# Fitting a nanobody to a charged archaeal protein surface

How does a binder grip a surface where arginines, glutamates and histidines lie close together? Polar groups give up water when buried and need partners in return, and a charge that suits one neighbor may repel the next. That is the problem posed by this site on the putative phage metallopeptidase domain-containing protein from a Candidatus Woesearchaeota archaeon. All structures and outcomes here are computed, not measured.

Target: MVEYTEAPELKERAIKIAGKLNLAHIDFDRVHFYRYTCDTRTCAKITGFFKTLQLAYPHINPFYVITFNDKNFSRVSEQEQNQTILHELLHIPKTFSGEFSKIAHSKIYKKSREFI

Starting nanobody: QVQLVESGGGLVQAGGSLRLSCAASGRDFDDYEMGWFRQAPGKEREIVGAIDYLGLRTYYADSVRGRVTISRDYAQNTVYLQMNSLKPEDTAVYYCAAAEGRFYRLGVNPDEYDYWGQGTQVTVSS

Predicted complex (target, then binder):
Amino acid sequence: MVEYTEAPELKERAIKIAGKLNLAHIDFDRVHFYRYTCDTRTCAKITGFFKTLQLAYPHINPFYVITFNDKNFSRVSEQEQNQTILHELLHIPKTFSGEFSKIAHSKIYKKSREFI
Amino acid sequence: QVQLVESGGGLVQAGGSLRLSCAASGRDFDDYEMGWFRQAPGKEREIVGAIDYLGLRTYYADSVRGRVTISRDYAQNTVYLQMNSLKPEDTAVYYCAAAEGRFYRLGVNPDEYDYWGQGTQVTVSS
């Protein structure tokens, strides 16, 4: 069984990155950050409270969860860590719908290498 | 889901060059680590090279290191495999593969990739 714990330091990093890139639509009270350790090669993943889940729980407002494989995330450079965090944040649409954004992110990645 | 279509295979003489292309369908190309694999008759499918979702890291198998370059074009959702100084032992079906995720290392095993193209034949004559 994989155990998850809160990652407040990663949330603080994400807030700083969002500020640098003017991702003003992200309500960080509705984005939750956790860490875990697992033998897969994954560094991070975002999960949304998708529309199909909202059908079952219509009184819960949409939210997102970002999880980090702490062992693997620590193996990459600080620049790669910041790019990984940015990538997960870019899945969050301006509508904050609980779904993933459908906007291509390649231009933001290229530009972000200069700032984070 | 992503769909992958390889092209650019063919017959080439030893010492020649060839560029393979892999067109990926979908807006989520930025989410994928991409790999090139090959399979010669009677052999296991083996890694040729891989490139991460940001294009920052690359890996090349020892058998091709120094002779191949993998690159990606985010505007065209395409991954390329440039192969130089081709040898008869490079004869194989070449496959493009994709894995969605953020990883600490590039995948070198076929089971680490979720989506596959149909392959393109490369034949190197002496």

Numbering runs sequentially along each chain, without an antibody scheme. Mutations are always in the binder, mostly in or beside its binding loops, CDR1 to CDR3. Each design is built on and compared with the reference, the best design so far.

## Design 1

Do D52N, Y53G and L54P cost us anything in binding?

Prediction: No, modelled binding gains a great deal, and this becomes the reference.

In CDR2, D52 sits near the like charge of target E80, whereas neutral N52 hydrogen-bonds to it. G53 gives up the tyrosine's packing on target H87. P54 keeps the leucine's contact with target Q83 but loses Y109 and a backbone hydrogen bond to R113.

The pose shifts: binder D28 gains target A104 and H105, while binder D30 leaves H105 and binder R102 loses its salt bridge to target E88. Relief of repulsion plausibly helps, but no mutation can be credited alone.

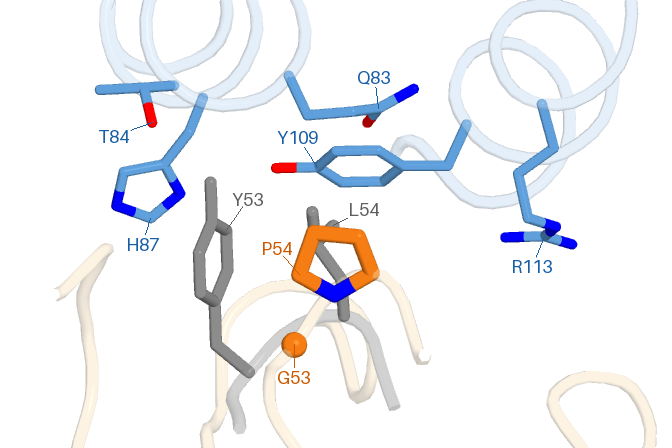
L54P and Y53G near target Q83, H87 and Y109, with old side chains gray, new ones orange and target residues blue. Here and below, any dashes link polar atoms that lie close in one sampled model; only those that persist from model to model count as bonds in the text.

## Design 2

What happens to binding in the Y104F variant?

Prediction: It likely falls sharply.

Y104 in CDR3 pairs its backbone with that of target R41 and packs against R41, N72 and R75. Phenylalanine removes only the hydroxyl, yet the binder can no longer be placed reliably, so its new contacts are unknown. This polar patch may favor a ring with a polar tip.

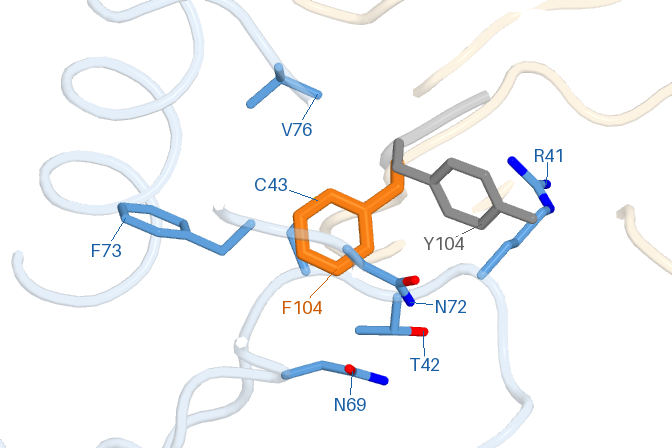
Y104F overlaid on the earlier pose, near target R41 and N72.

## Design 3

Does binding survive E33D, F103S and Y104F intact?

Prediction: No, it is expected to weaken greatly.

E33 in CDR1 forms a salt bridge with target R41, and F103 in CDR3 rests against target R41 and T42. Aspartate shortens the acid's reach and serine removes the ring. No dependable pose emerges, but Y104F does that alone, so the other mutations cannot be judged.

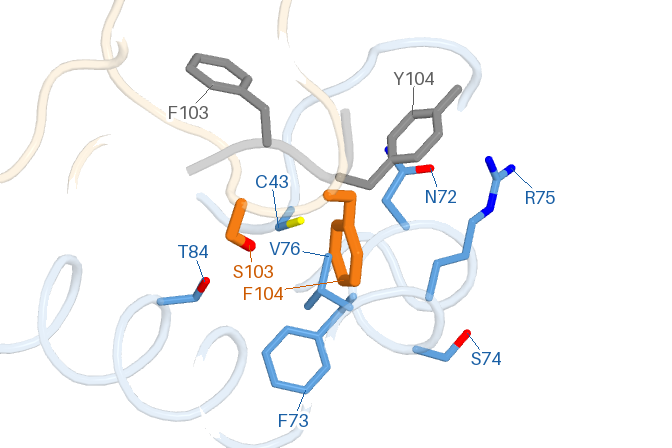
Y104F and F103S overlaid on the earlier pose, near target C43, N72 and R75.

## Design 4

Can I order A99N, G101L and Y104V without worrying about losing binding?

Prediction: No, binding likely drops steeply.

In CDR3, A99 only grazes target R41, and G101 only grazes target H87. Both gain bulk, while valine removes the ring that lies against target N72 and R75. Crowding or lost packing could be responsible, though the pose is too uncertain to tell.

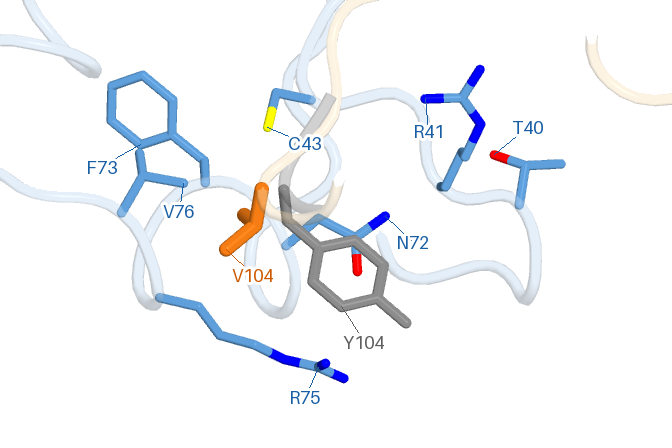
Y104V overlaid on the earlier pose, near target R41, N72 and R75.

## Design 5

Do D31Q, R57K and L106Y cost us anything in binding?

Prediction: Yes, much of the computed binding is lost, and the pose is unresolved.

D31 in CDR1 hydrogen-bonds to target H87 and Y109; glutamine is longer and uncharged. R57 in CDR2 forms a salt bridge with target E80; lysine keeps the charge but lacks the flat guanidinium group. L106 in CDR3, at the fringe of target R41, becomes bulkier. Any of these could matter.

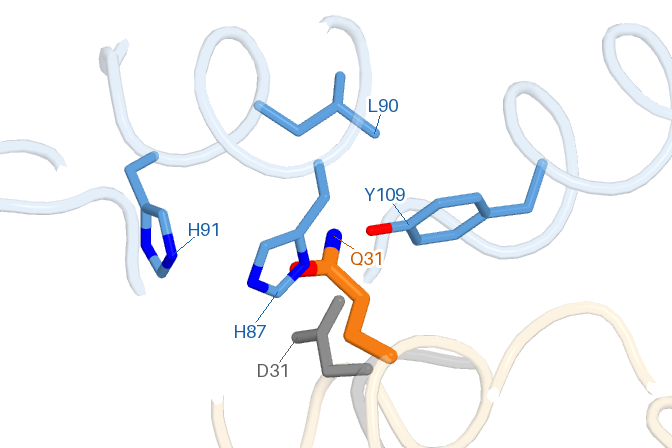
D31Q overlaid on the earlier pose, near target H87, H91 and Y109.

## Design 6

What happens to binding in the D28S variant?

Prediction: It likely goes up, and this becomes the reference, keeping the CDR2 mutations.

D28 in CDR1 packs against target A104, H105 and Y109 and hydrogen-bonds to H105. S28 keeps only the A104 contact, so the contacts do not explain the gain. Perhaps a small neutral residue costs less to pull out of water here than a carboxylate does.

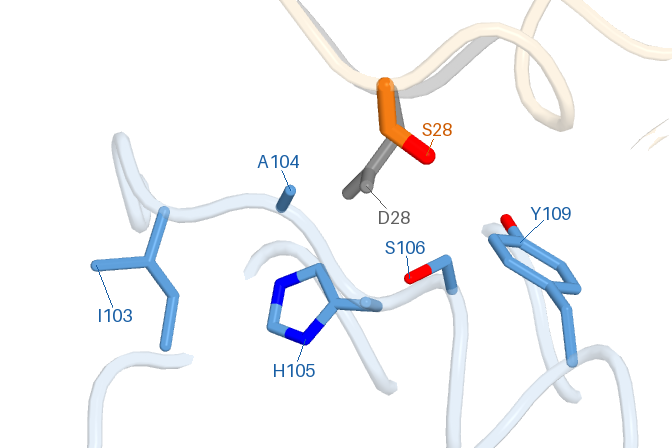
D28S near target A104, H105 and Y109.

## Design 7

Does binding survive Y104F intact with S28 in place?

Prediction: No, modelled binding weakens severely.

In this reference Y104 also hydrogen-bonds to target R75, which the phenylalanine side chain cannot do. Again no reliable pose results. The hydroxyl seems important, though this bond may not be the whole reason, since it is not seen in the reference for design 2.

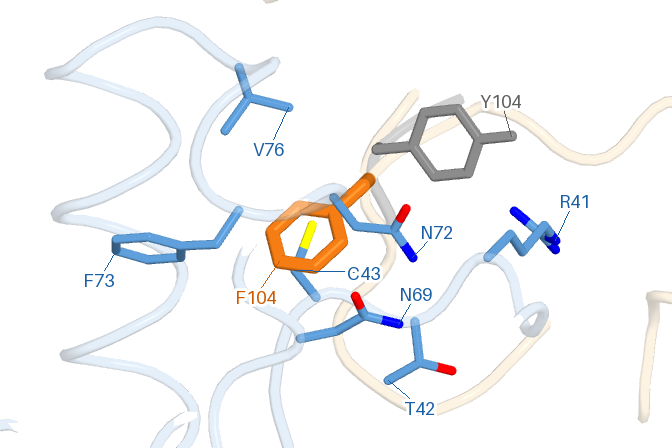
Y104F overlaid on the earlier pose, near target R41, C43 and N72.

## Design 8

Can I order Y104N without worrying about losing binding?

Prediction: No, expect a large drop, with no settled pose.

Asparagine can form hydrogen bonds, but it is short and has no ring to lay against target R41, N72 and R75. Taken with Y104F, this suggests that the position needs both aromatic surface and a polar tip.

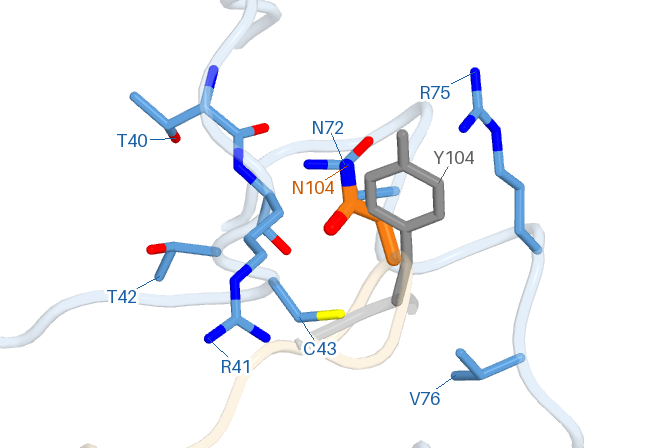
Y104N overlaid on the earlier pose, near target R41, N72 and R75.

## Design 9

Does G107T cost us anything in binding?

Prediction: Yes, the computed loss is large, and placement becomes uncertain.

G107 in CDR3 hardly meets target R41, so lost contacts explain little. Glycine allows backbone angles and tight spaces that branched threonine does not, and the loop may depend on that freedom.

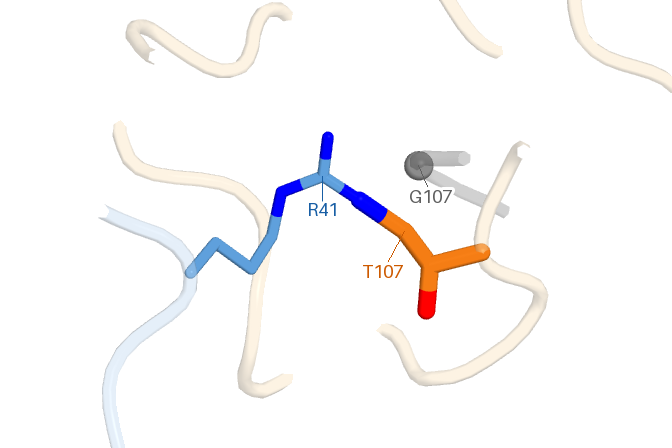
G107T near target R41.

## Design 10

What happens to binding in the R57Q, L106I and E112A variant?

Prediction: It likely goes down a long way.

Glutamine removes the charge pairing binder R57 with target E80. Alanine removes the carboxylate pairing E112, in CDR3, with target R41. Isoleucine reshapes a residue at the edge of R41. The lost charges are natural suspects, but the mutations come together and give no trustworthy pose.

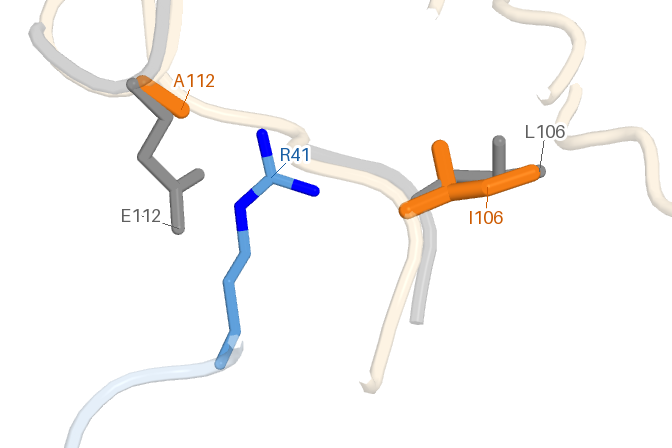
E112A and L106I overlaid on the earlier pose, near target R41.

## Design 11

Does binding survive L56M, R102W and Y104R intact?

Prediction: No, it is expected to be far weaker, with the pose in doubt.

L56 in CDR2 lies against target Q79 and E80, and methionine is more flexible. R102 in CDR3 pairs its backbone with target C43 and packs on T84 and H87, where rigid tryptophan may fit poorly. Arginine at 104 would bring positive charge toward target R41 and R75. The effects cannot be separated.

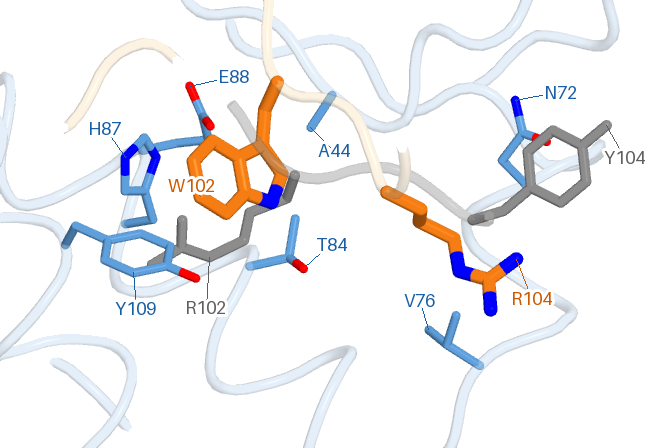
R102W and Y104R near target N72, T84 and H87.

## Design 12

Can I order P54R, L56M and Y104L without worrying about losing binding?

Prediction: No, binding likely falls heavily.

Arginine replaces the compact proline against target Q83, and methionine alters the packing on target Q79 and E80. Leucine at 104 offers neither ring nor hydroxyl. The unreliable pose fits the other Y104 replacements, leaving the CDR2 mutations unjudged.

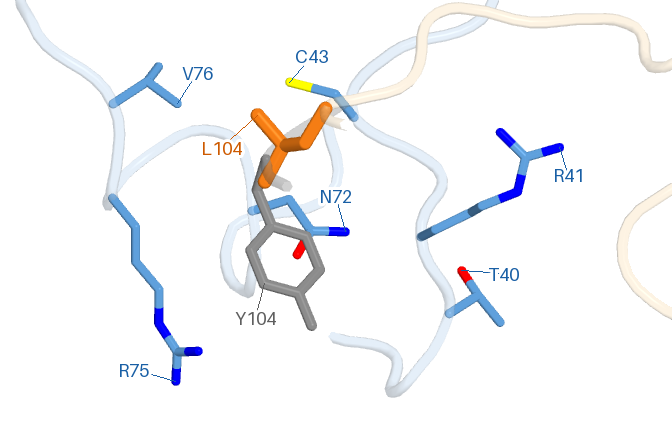
Y104L near target R41, N72 and R75.

## Design 13

Do S28R, F103Y and R105K cost us anything in binding?

Prediction: Yes, modelled binding suffers badly, and no clear pose remains.

Arginine puts a long charged chain where S28 touches target A104. F103Y adds a hydroxyl to the ring against target R41 and T42. R105 in CDR3 packs on target R41 and bonds to it through the backbone despite their like charges; lysine keeps that charge. The contacts single out no cause.

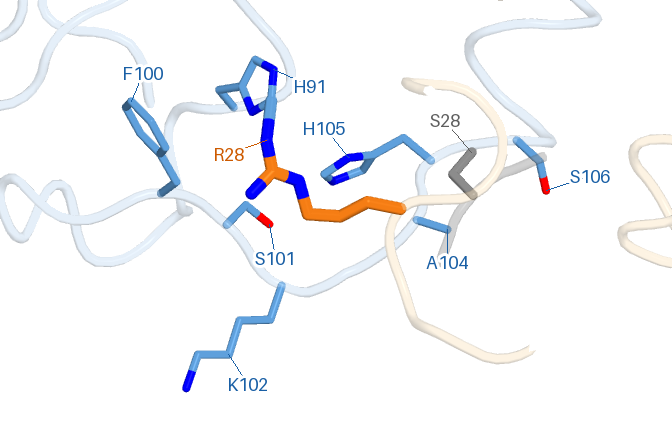
S28R near target K102, A104 and H105.

## Design 14

What happens to binding in the E33Y, E100T and F103D variant?

Prediction: It likely drops markedly.

Tyrosine removes the charge that pairs E33 with target R41. Threonine may be too short to keep the hydrogen bonds from E100, in CDR3, to target H87 and H91. Aspartate offers R41 a new acid but sacrifices the F103 ring. Without a credible pose, the individual costs stay unknown.

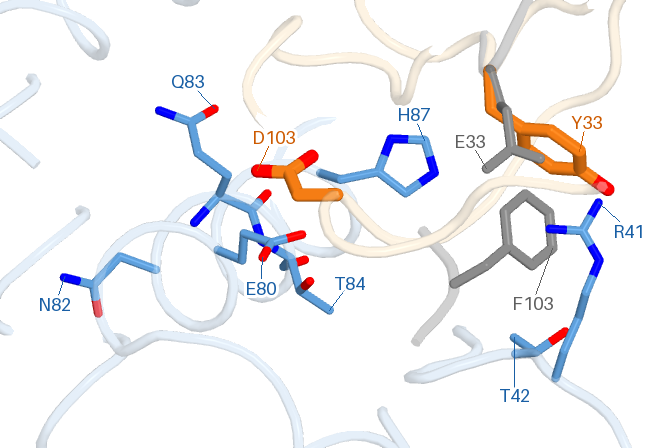
F103D and E33Y overlaid on the earlier pose, near target R41 and T42.

## Design 15

Does binding survive R57N, F103M and Y104Q intact?

Prediction: No, computed binding weakens greatly, and the binder's position is unclear.

Asparagine cannot form the salt bridge to target E80. Methionine and glutamine replace the neighboring CDR3 rings around target R41 with flexible chains. Losing flat packing surfaces may hurt, but no mutation is isolated.

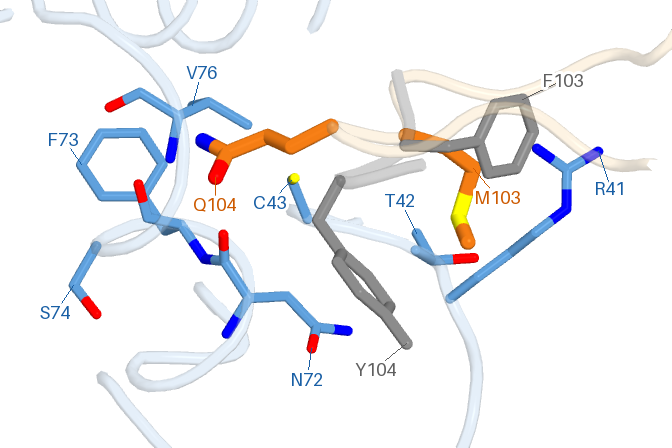
Y104Q and F103M overlaid on the earlier pose, near target R41, T42 and N72.

## Design 16

Can I order G101A without worrying about losing binding?

Prediction: No, a steep drop is likely.

G101 only brushes target H87, yet one added methyl group leaves no convincing pose. The contacts do not explain this. Tight space or a backbone shape that needs glycine could, and either would also fit G101L in design 4.

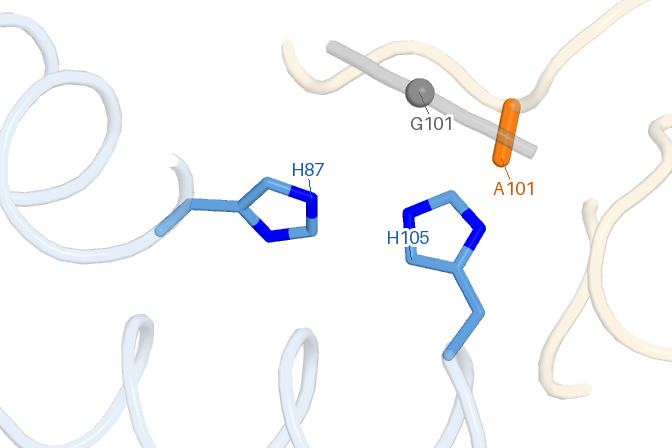
G101A near target H87 and H105.

## Design 17

Does R57E cost us anything in binding?

Prediction: Yes, the expected loss is large.

R57 packs against target E80 and forms a salt bridge with it, whereas E57 holds no stable target contact. The pose shifts: binder R27, D30 and P54 gain contacts with target E99, H105 and Y109 respectively. Binder S28 leaves target A104, and D30 loses target Y109 and its salt bridge to R113. Turning attraction to E80 into repulsion plausibly drives this rearrangement.

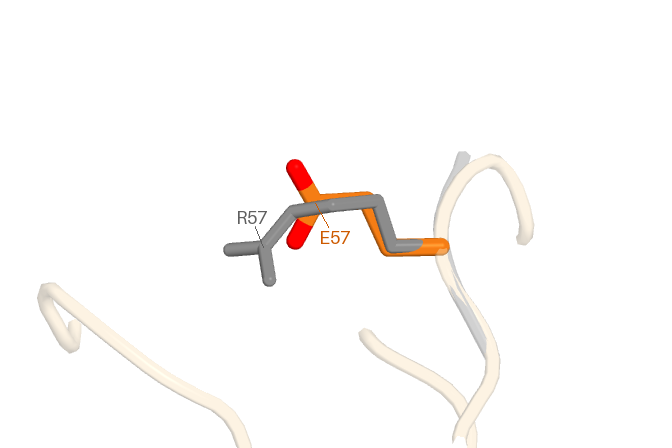
R57E with the old binder overlaid on the new pose and no target residue close enough to draw.

## Design 18

What happens to binding in the R102K, F103Q and Y104F variant?

Prediction: It likely goes far down, with no dependable pose.

Lysine changes the side chain against target T84 and H87, and glutamine removes the ring against target R41 and T42. Y104F removes the hydroxyl near target R75 and is damaging enough alone to account for the result.

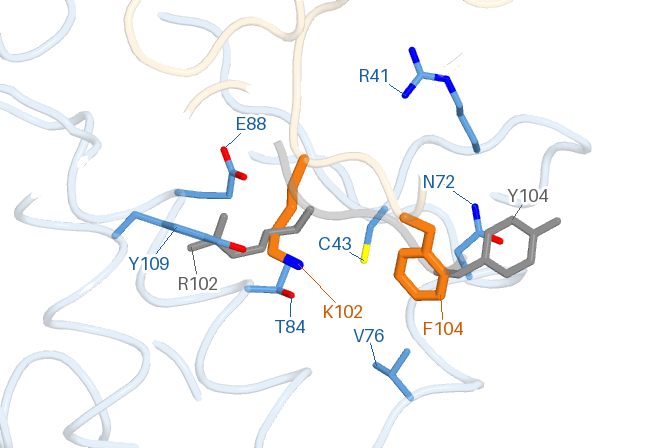
R102K and Y104F near target C43, N72 and T84.

## What this target wants from a binder

The best design is design 6, carrying D28S, D52N, Y53G and L54P. Its modelled interface is confident, and its predicted binding is far better than that of the starting nanobody.

Final sequence: QVQLVESGGGLVQAGGSLRLSCAASGRSFDDYEMGWFRQAPGKEREIVGAINGPGLRTYYADSVRGRVTISRDYAQNTVYLQMNSLKPEDTAVYYCAAAEGRFYRLGVNPDEYDYWGQGTQVTVSS

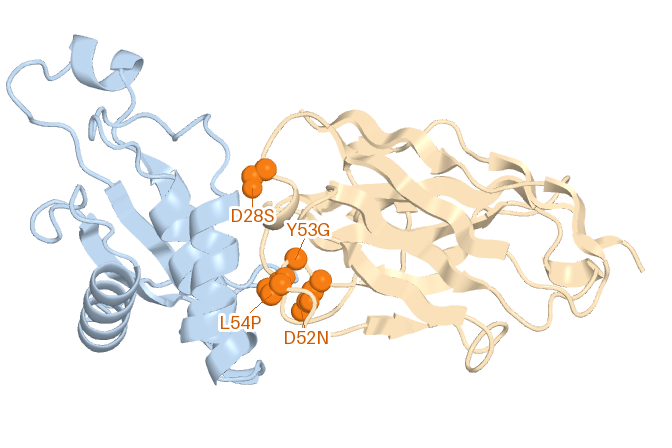
The final complex, with the target pale blue, the binder pale orange and side chains that differ from the start as orange spheres.

The predictions favor a binder that surrounds target R41, with acids at 33 and 112, an aromatic ring at 103, and backbone hydrogen bonds from 104, 105 and 112. Tyrosine at 104 has the strongest support, apparently for both its ring and its hydroxyl.

Near target E80, they favor arginine at binder 57 and a neutral hydrogen-bonding residue at 52, the latter tested only together with G53 and P54. At binder 28, small neutral serine is preferred to aspartate. Binder D31 and E100 supply hydrogen bonds around target H87, and binder R102 pairs with the backbone of target C43. These three, like E33, F103, R105 and E112, are changed only in combinations, so their individual needs are less certain.

The predictions argue against replacing Y104, putting an acid at 57, or adding side chains at G101 and G107, where glycine seems to matter despite making so little contact.